# Substitutions in a minibinder against MreB

The target is the rod shape-determining protein MreB from Kribbella.

Target sequence: MRASRRPAPLRRRGIWSAGQRSPGIAIDLGSARTRAWIPDHGLVIDVPTITSRGGQGVCFPVRRGHVVDLAGAVRLLDHLLGRRAGLGNCSIVVLTTPVLCLDEHRVATLAALEVLDARTVLTVDSVKAAALGAGADLKQPLLVVDIGAQLTEIGLLVDGAVTQPHRLDVGTSDLGAATTVADLVRWIATVVIDLLRSDLGPQVVDALERGPMLTGGGALRPEITYRLAKRLCAPVRSAPAPHLVAVRGAGLALTAADRHPSFAGEVTTGHTTLPNAGS

Starting binder sequence: MDEEFKEYLEVFAKLLEKFAKEYNIPEEFVEEAIEKFKKFPGMDEEEFFRFLRKVMRGLKAKR

All structures here, and every verdict on whether binding improves, weakens or holds, come from computation rather than measurement.

## 1. Leu15Met

Replacing Leu15 in the binder's first helix with methionine leaves predicted binding essentially unchanged. Both residues rest against target Gly201, Pro202 and Val205, which suggests that this nonpolar patch accepts either a branched or a flexible hydrophobic side chain. The starting design remains the parent.

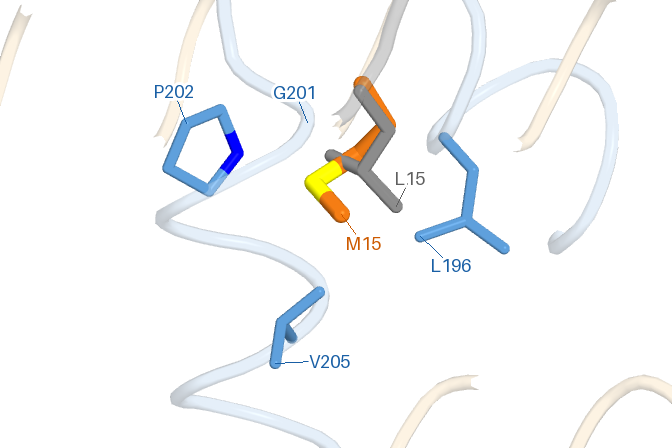
Leu15Met beside target Leu196, Gly201, Pro202 and Val205, with the old side chain gray, the new one orange and target residues blue. In every panel, a dashed line is a polar contact in that particular model; the text goes by what most predictions agree on, which may be fewer bonds.

## 2. Lys18Arg

Lys18Arg, also in helix 1, brings a predicted gain. Like the lysine, arginine hydrogen-bonds to the backbone of target Arg197 and Ser198, lies against Asp199 and Pro202, and forms a salt bridge with Asp199. Since the partners are the same, the advantage may lie in geometry: the broad guanidinium group can reach several oxygens at once. This variant becomes the parent.

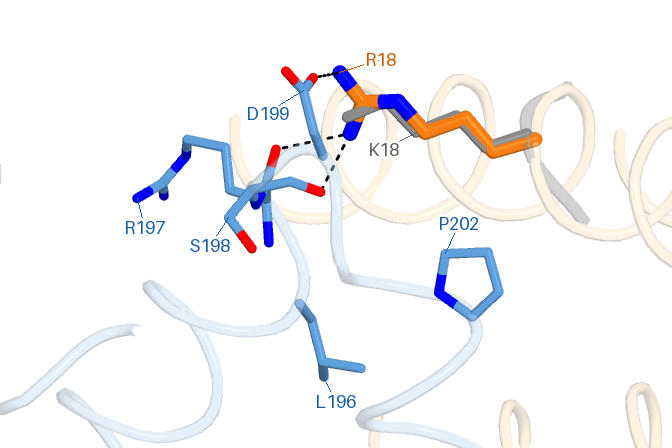
Lys18Arg with target Arg197, Ser198, Asp199 and Pro202.

## 3. Glu45Leu and Arg50Val

Together, Glu45Leu and Arg50Val in helix 3 cause a large predicted loss. Leu45 still touches target Ile193 but cannot reproduce the glutamate's salt bridge with Arg231. Val50, like the arginine before it, contacts target Cys233. Losing a polar partner for Arg231 is a plausible cause, although valine's low helix propensity could also contribute. Neither substitution is kept.

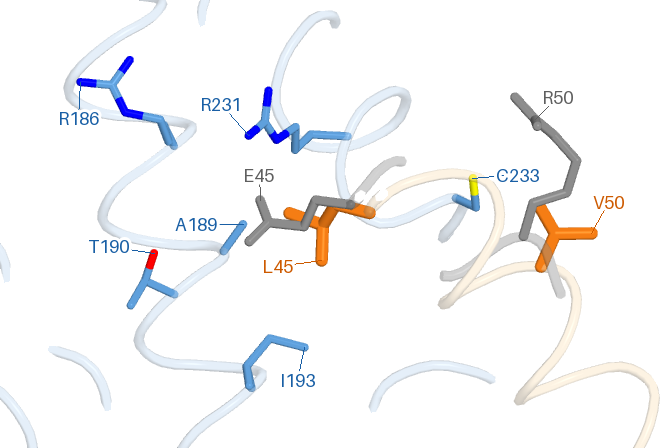
Glu45Leu and Arg50Val with target Ile193, Arg231 and Cys233.

## 4. Glu45Gln and Lys60Glu

The variant combining Glu45Gln and Lys60Glu shows no clear predicted gain or loss. Gln45 trades the salt bridge and the Ile193 contact for hydrogen bonds to target Thr190, Arg231 and the backbone of Arg186. Near the end of helix 3, Lys60 pairs with target Asp206 and Glu209, whereas Glu60 finds no lasting partner. Either these salt bridges are dispensable or the two changes offset each other. The parent is retained.

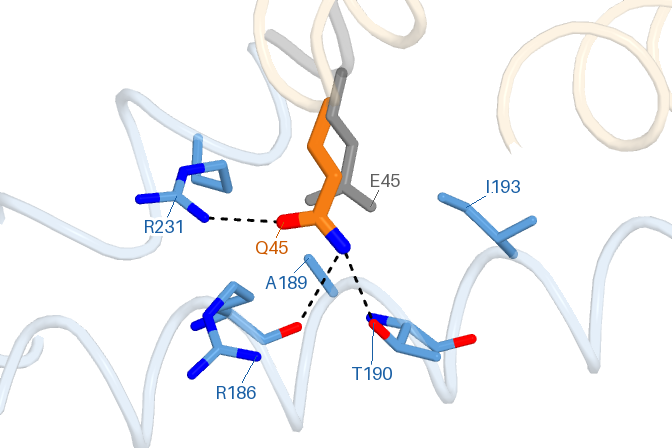
Glu45Gln with target Arg186, Thr190, Ile193 and Arg231.

## 5. Glu22Asp

A predicted loss follows from Glu22Asp in helix 1. This position lies at the edge of the interface, where glutamate grazes target Gln203 and aspartate only brushes Pro202, so its own contacts explain little. However, binder Phe19 loses touch with target Pro202 and Val205, perhaps because aspartate, a poorer helix former, unsettles this turn. The substitution is dropped.

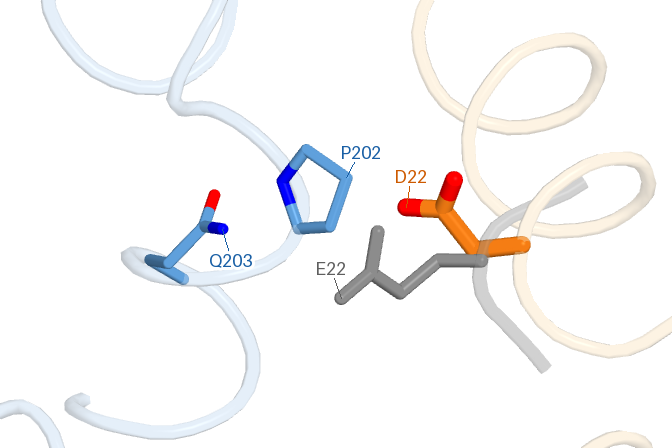
Glu22Asp near target Pro202 and Gln203.

## 6. Arg18Ile and Phe49Tyr

Pairing Arg18Ile with Phe49Tyr produces a large predicted loss. Ile18 stays against target Asp199 and Pro202, but its hydrocarbon side chain can form neither the salt bridge nor the hydrogen bonds to the target backbone. In helix 3, Tyr49 keeps the phenylalanine's contacts with target Val192, Ile193, Leu208 and Leu232, while bringing a hydroxyl into these nonpolar surroundings. Either change could be costly, and the parent stands.

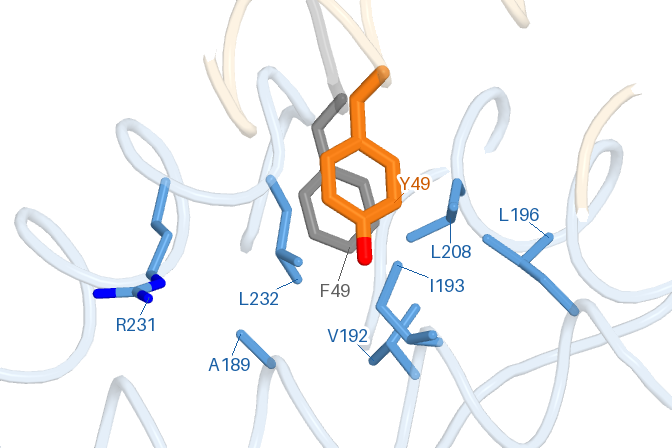
Phe49Tyr among target Val192, Ile193, Leu208 and Leu232.

## 7. Phe19Ile and Glu22Arg

Introducing Phe19Ile and Glu22Arg into helix 1 yields a predicted gain. Ile19 keeps the phenylalanine's contact with target Pro202 but not that with Val205. Arg22 now lies against Pro202, where the glutamate only skimmed Gln203. Elsewhere, binder Tyr8 meets target Ile193, and binder Lys60 loses its salt bridge with Asp206.

Arginine's long side chain may cover the proline better, and its charge may suit a surface bearing Asp199 and Asp206, but the credit belongs to the pair. Both substitutions join Arg18 in the new parent.

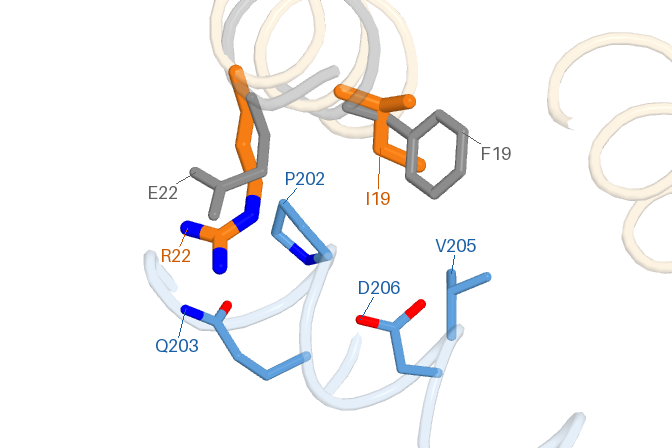
Phe19Ile and Glu22Arg with target Pro202, Gln203, Val205 and Asp206.

## 8. Leu15Gln and Arg50Trp

With Leu15Gln and Arg50Trp, the predicted loss is large. The variant cannot be placed reliably on the target, so its contacts are unknown. Glutamine would bring a polar amide to the nonpolar patch of target Gly201, Pro202 and Val205, and tryptophan would put a rigid, bulky ring beside Cys233. Either might disrupt the fit, and both are discarded.

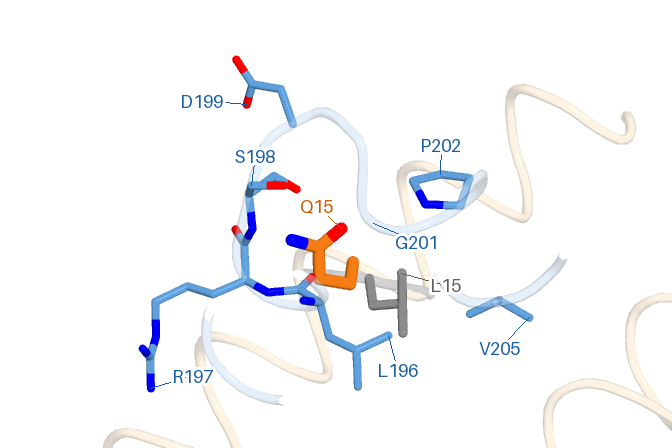
Leu15Gln, with the variant superimposed on the parent's pose, near target Gly201, Pro202 and Val205.

## 9. Phe48Met

On its own, Phe48Met in helix 3 leads to a large predicted loss. Methionine touches target Ile193 just as phenylalanine does, and the only contact to disappear is that of binder Tyr8 with Ile193. This hardly accounts for the size of the effect. The aromatic ring may brace the binder's helices in a way that a flexible chain cannot. Phe48 stays.

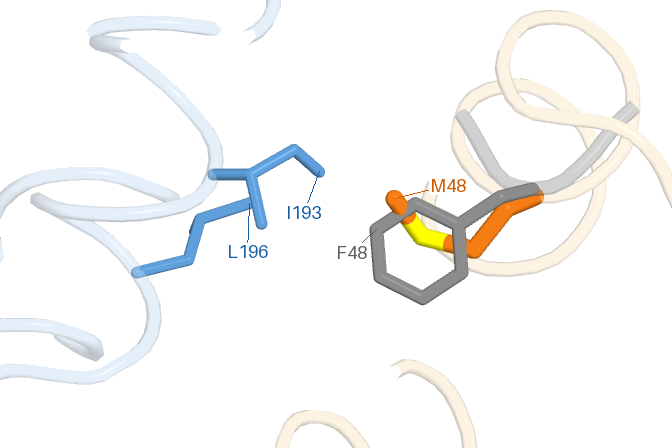
Phe48Met beside target Ile193 and Leu196.

## 10. Arg22Leu and Phe49Tyr

Arg22Leu combined with Phe49Tyr gives a predicted loss. Leu22 preserves the contact with target Pro202 but lacks arginine's charge. Tyr49 remains against target Val192, Ile193 and Leu232, reaches Leu196, and hydrogen-bonds to the backbone of Ala189 and Ile193. Meanwhile, binder Tyr8 and Glu46 part from target Ile193 and Lys230, respectively.

New hydrogen bonds need not repay the cost of taking a hydroxyl out of water. Still, both Tyr49 variants carry a second substitution, so tyrosine's own effect is unresolved. The parent is unchanged.

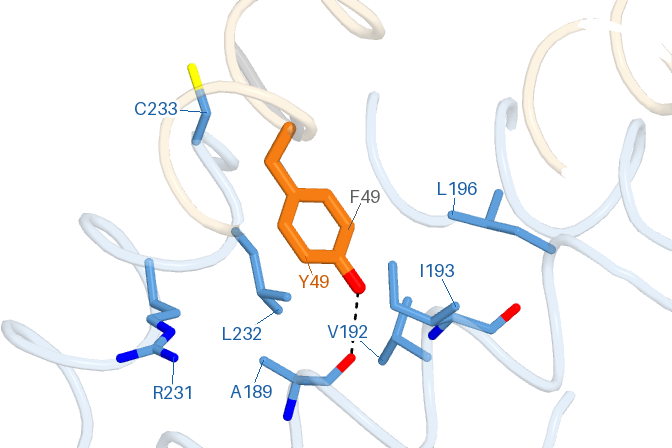
Phe49Tyr with target Ala189, Val192, Ile193, Leu196 and Leu232.

## 11. Leu15Ala

Shortening the side chain with Leu15Ala results in a large predicted loss. Alanine no longer reaches target Gly201, Pro202 or Val205 and only grazes Leu196, while binder Arg22 also leaves Pro202. Given that methionine is tolerated here, the position appears to need enough hydrophobic bulk to cover the patch. Leu15 is retained.

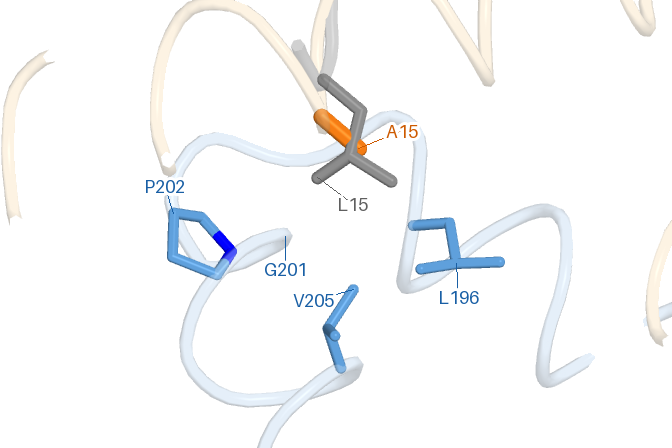
Leu15Ala with target Leu196, Gly201, Pro202 and Val205.

## 12. Glu7Phe

Predicted binding holds about level with Glu7Phe, early in helix 1. The glutamate makes only glancing contact with target Arg197, whereas the ring settles against both Arg197 and Ile193. At the same time, binder Tyr8 loses Ile193 and binder Val11 loses Leu196. The new packing seems to replace existing packing instead of adding to it, and the substitution is not adopted.

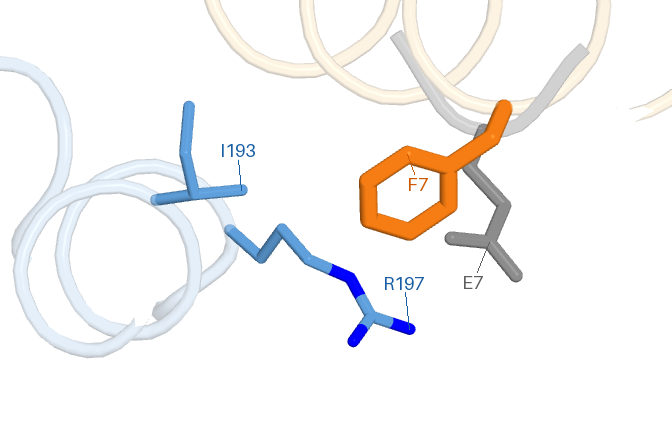
Glu7Phe beside target Ile193 and Arg197.

## 13. Glu45Asp

Glu45Asp makes little difference to predicted binding. The shorter aspartate gives up contact with target Ala189 and Ile193 but keeps the salt bridge with Arg231. Binder Ile19 and Phe49 also pick up target Val205 and Leu208, respectively. Alongside the glutamine and leucine variants, this suggests that a polar link to Arg231 matters more than packing at position 45. The parent keeps its glutamate.

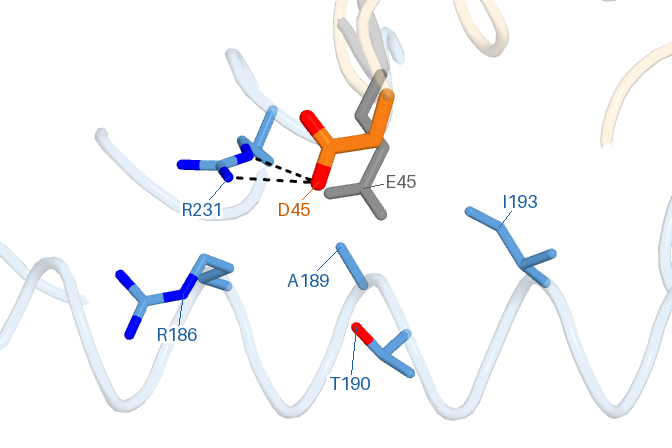
Glu45Asp with target Ala189, Ile193 and Arg231.

## 14. Val11Leu and Phe49Leu

A large predicted loss accompanies Val11Leu and Phe49Leu, and no dependable bound arrangement emerges. In the parent, Val11 in helix 1 fits against target Leu196 and Arg197, while Phe49 covers target Val192, Ile193 and Leu232. Leucine might crowd the first site or underfill the second, so preserving hydrophobicity is apparently not enough. Neither change is carried forward.

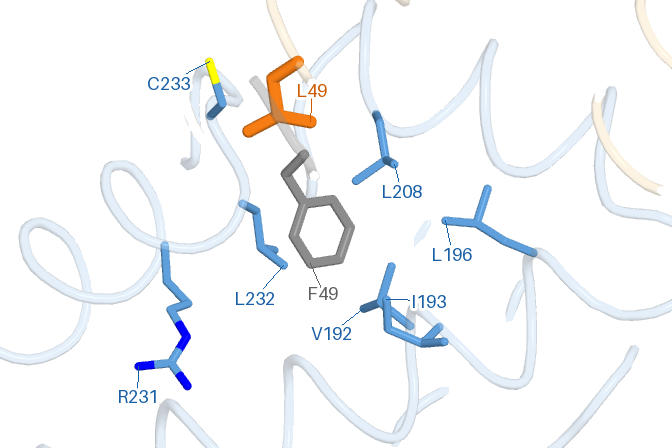
Phe49Leu, with the variant overlaid on the parent's pose, among target Val192, Ile193, Leu208 and Leu232.

## 15. Tyr23Phe and Phe48Ile

Making Tyr23Phe and Phe48Ile together incurs a large predicted loss, again leaving the binder's position uncertain. Phe23 lacks the hydroxyl with which Tyr23, in helix 1, hydrogen-bonds to target Asp206. Ile48 removes the ring that rests on target Ile193. Since Phe48Met alone is so damaging in the model, position 48 could explain the result, leaving the hydroxyl's value unknown. The parent is kept.

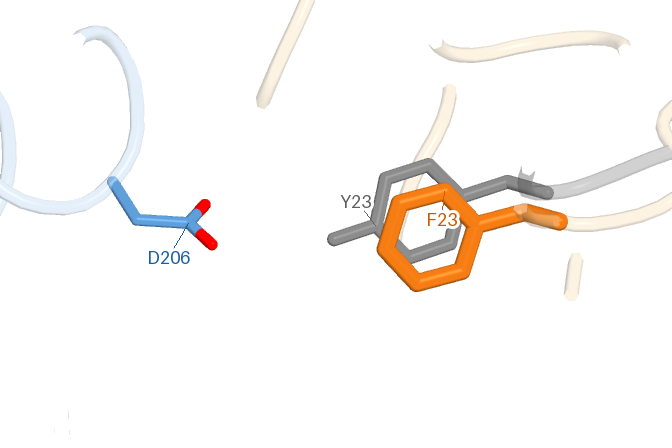
Tyr23Phe beside target Asp206.

## The final design

The best design is the parent established by variant 7. It carries Lys18Arg, Phe19Ile and Glu22Arg, has a confidently modelled interface, and shows a predicted gain over the starting binder.

Final binder sequence: MDEEFKEYLEVFAKLLERIAKRYNIPEEFVEEAIEKFKKFPGMDEEEFFRFLRKVMRGLKAKR

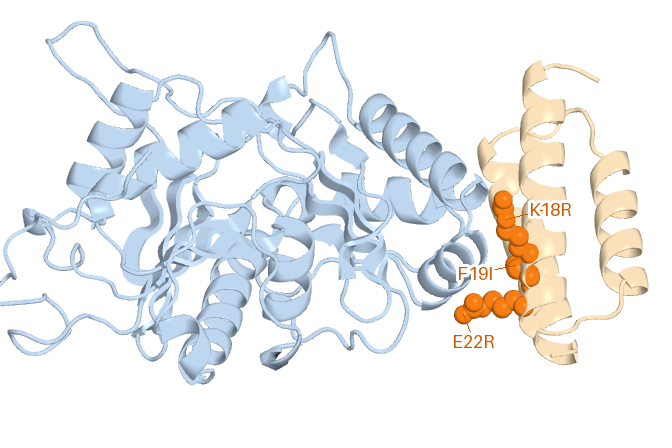
The final complex, with the target pale blue, the binder pale orange and the side chains that differ from the start as orange spheres.

## What this target wants from a binder

The predictions favor well-fitted hydrophobic side chains from helices 1 and 3 over the target surface formed by Val192, Ile193, Leu196, Pro202, Val205 and Leu232. Binder position 15 needs the bulk of leucine or methionine, and position 48 prefers phenylalanine. Val11 and Phe49 are best retained, although neither is tested alone.

Around this core, the predictions favor arginine at binder position 18, facing target Asp199 and the adjacent backbone, and the combination of Ile19 and Arg22 over target Pro202. Position 45 accepts glutamate or aspartate, and possibly glutamine, as a partner for target Arg231. Binder Tyr23 offers a hydrogen bond to target Asp206, though its worth is not isolated.

The clearest changes to avoid are alanine at binder position 15, aspartate at 22 and methionine at 48. Paired substitutions also argue, less directly, against nonpolar residues at 18 or 45, glutamine at 15, tyrosine at 49, and valine or tryptophan at 50.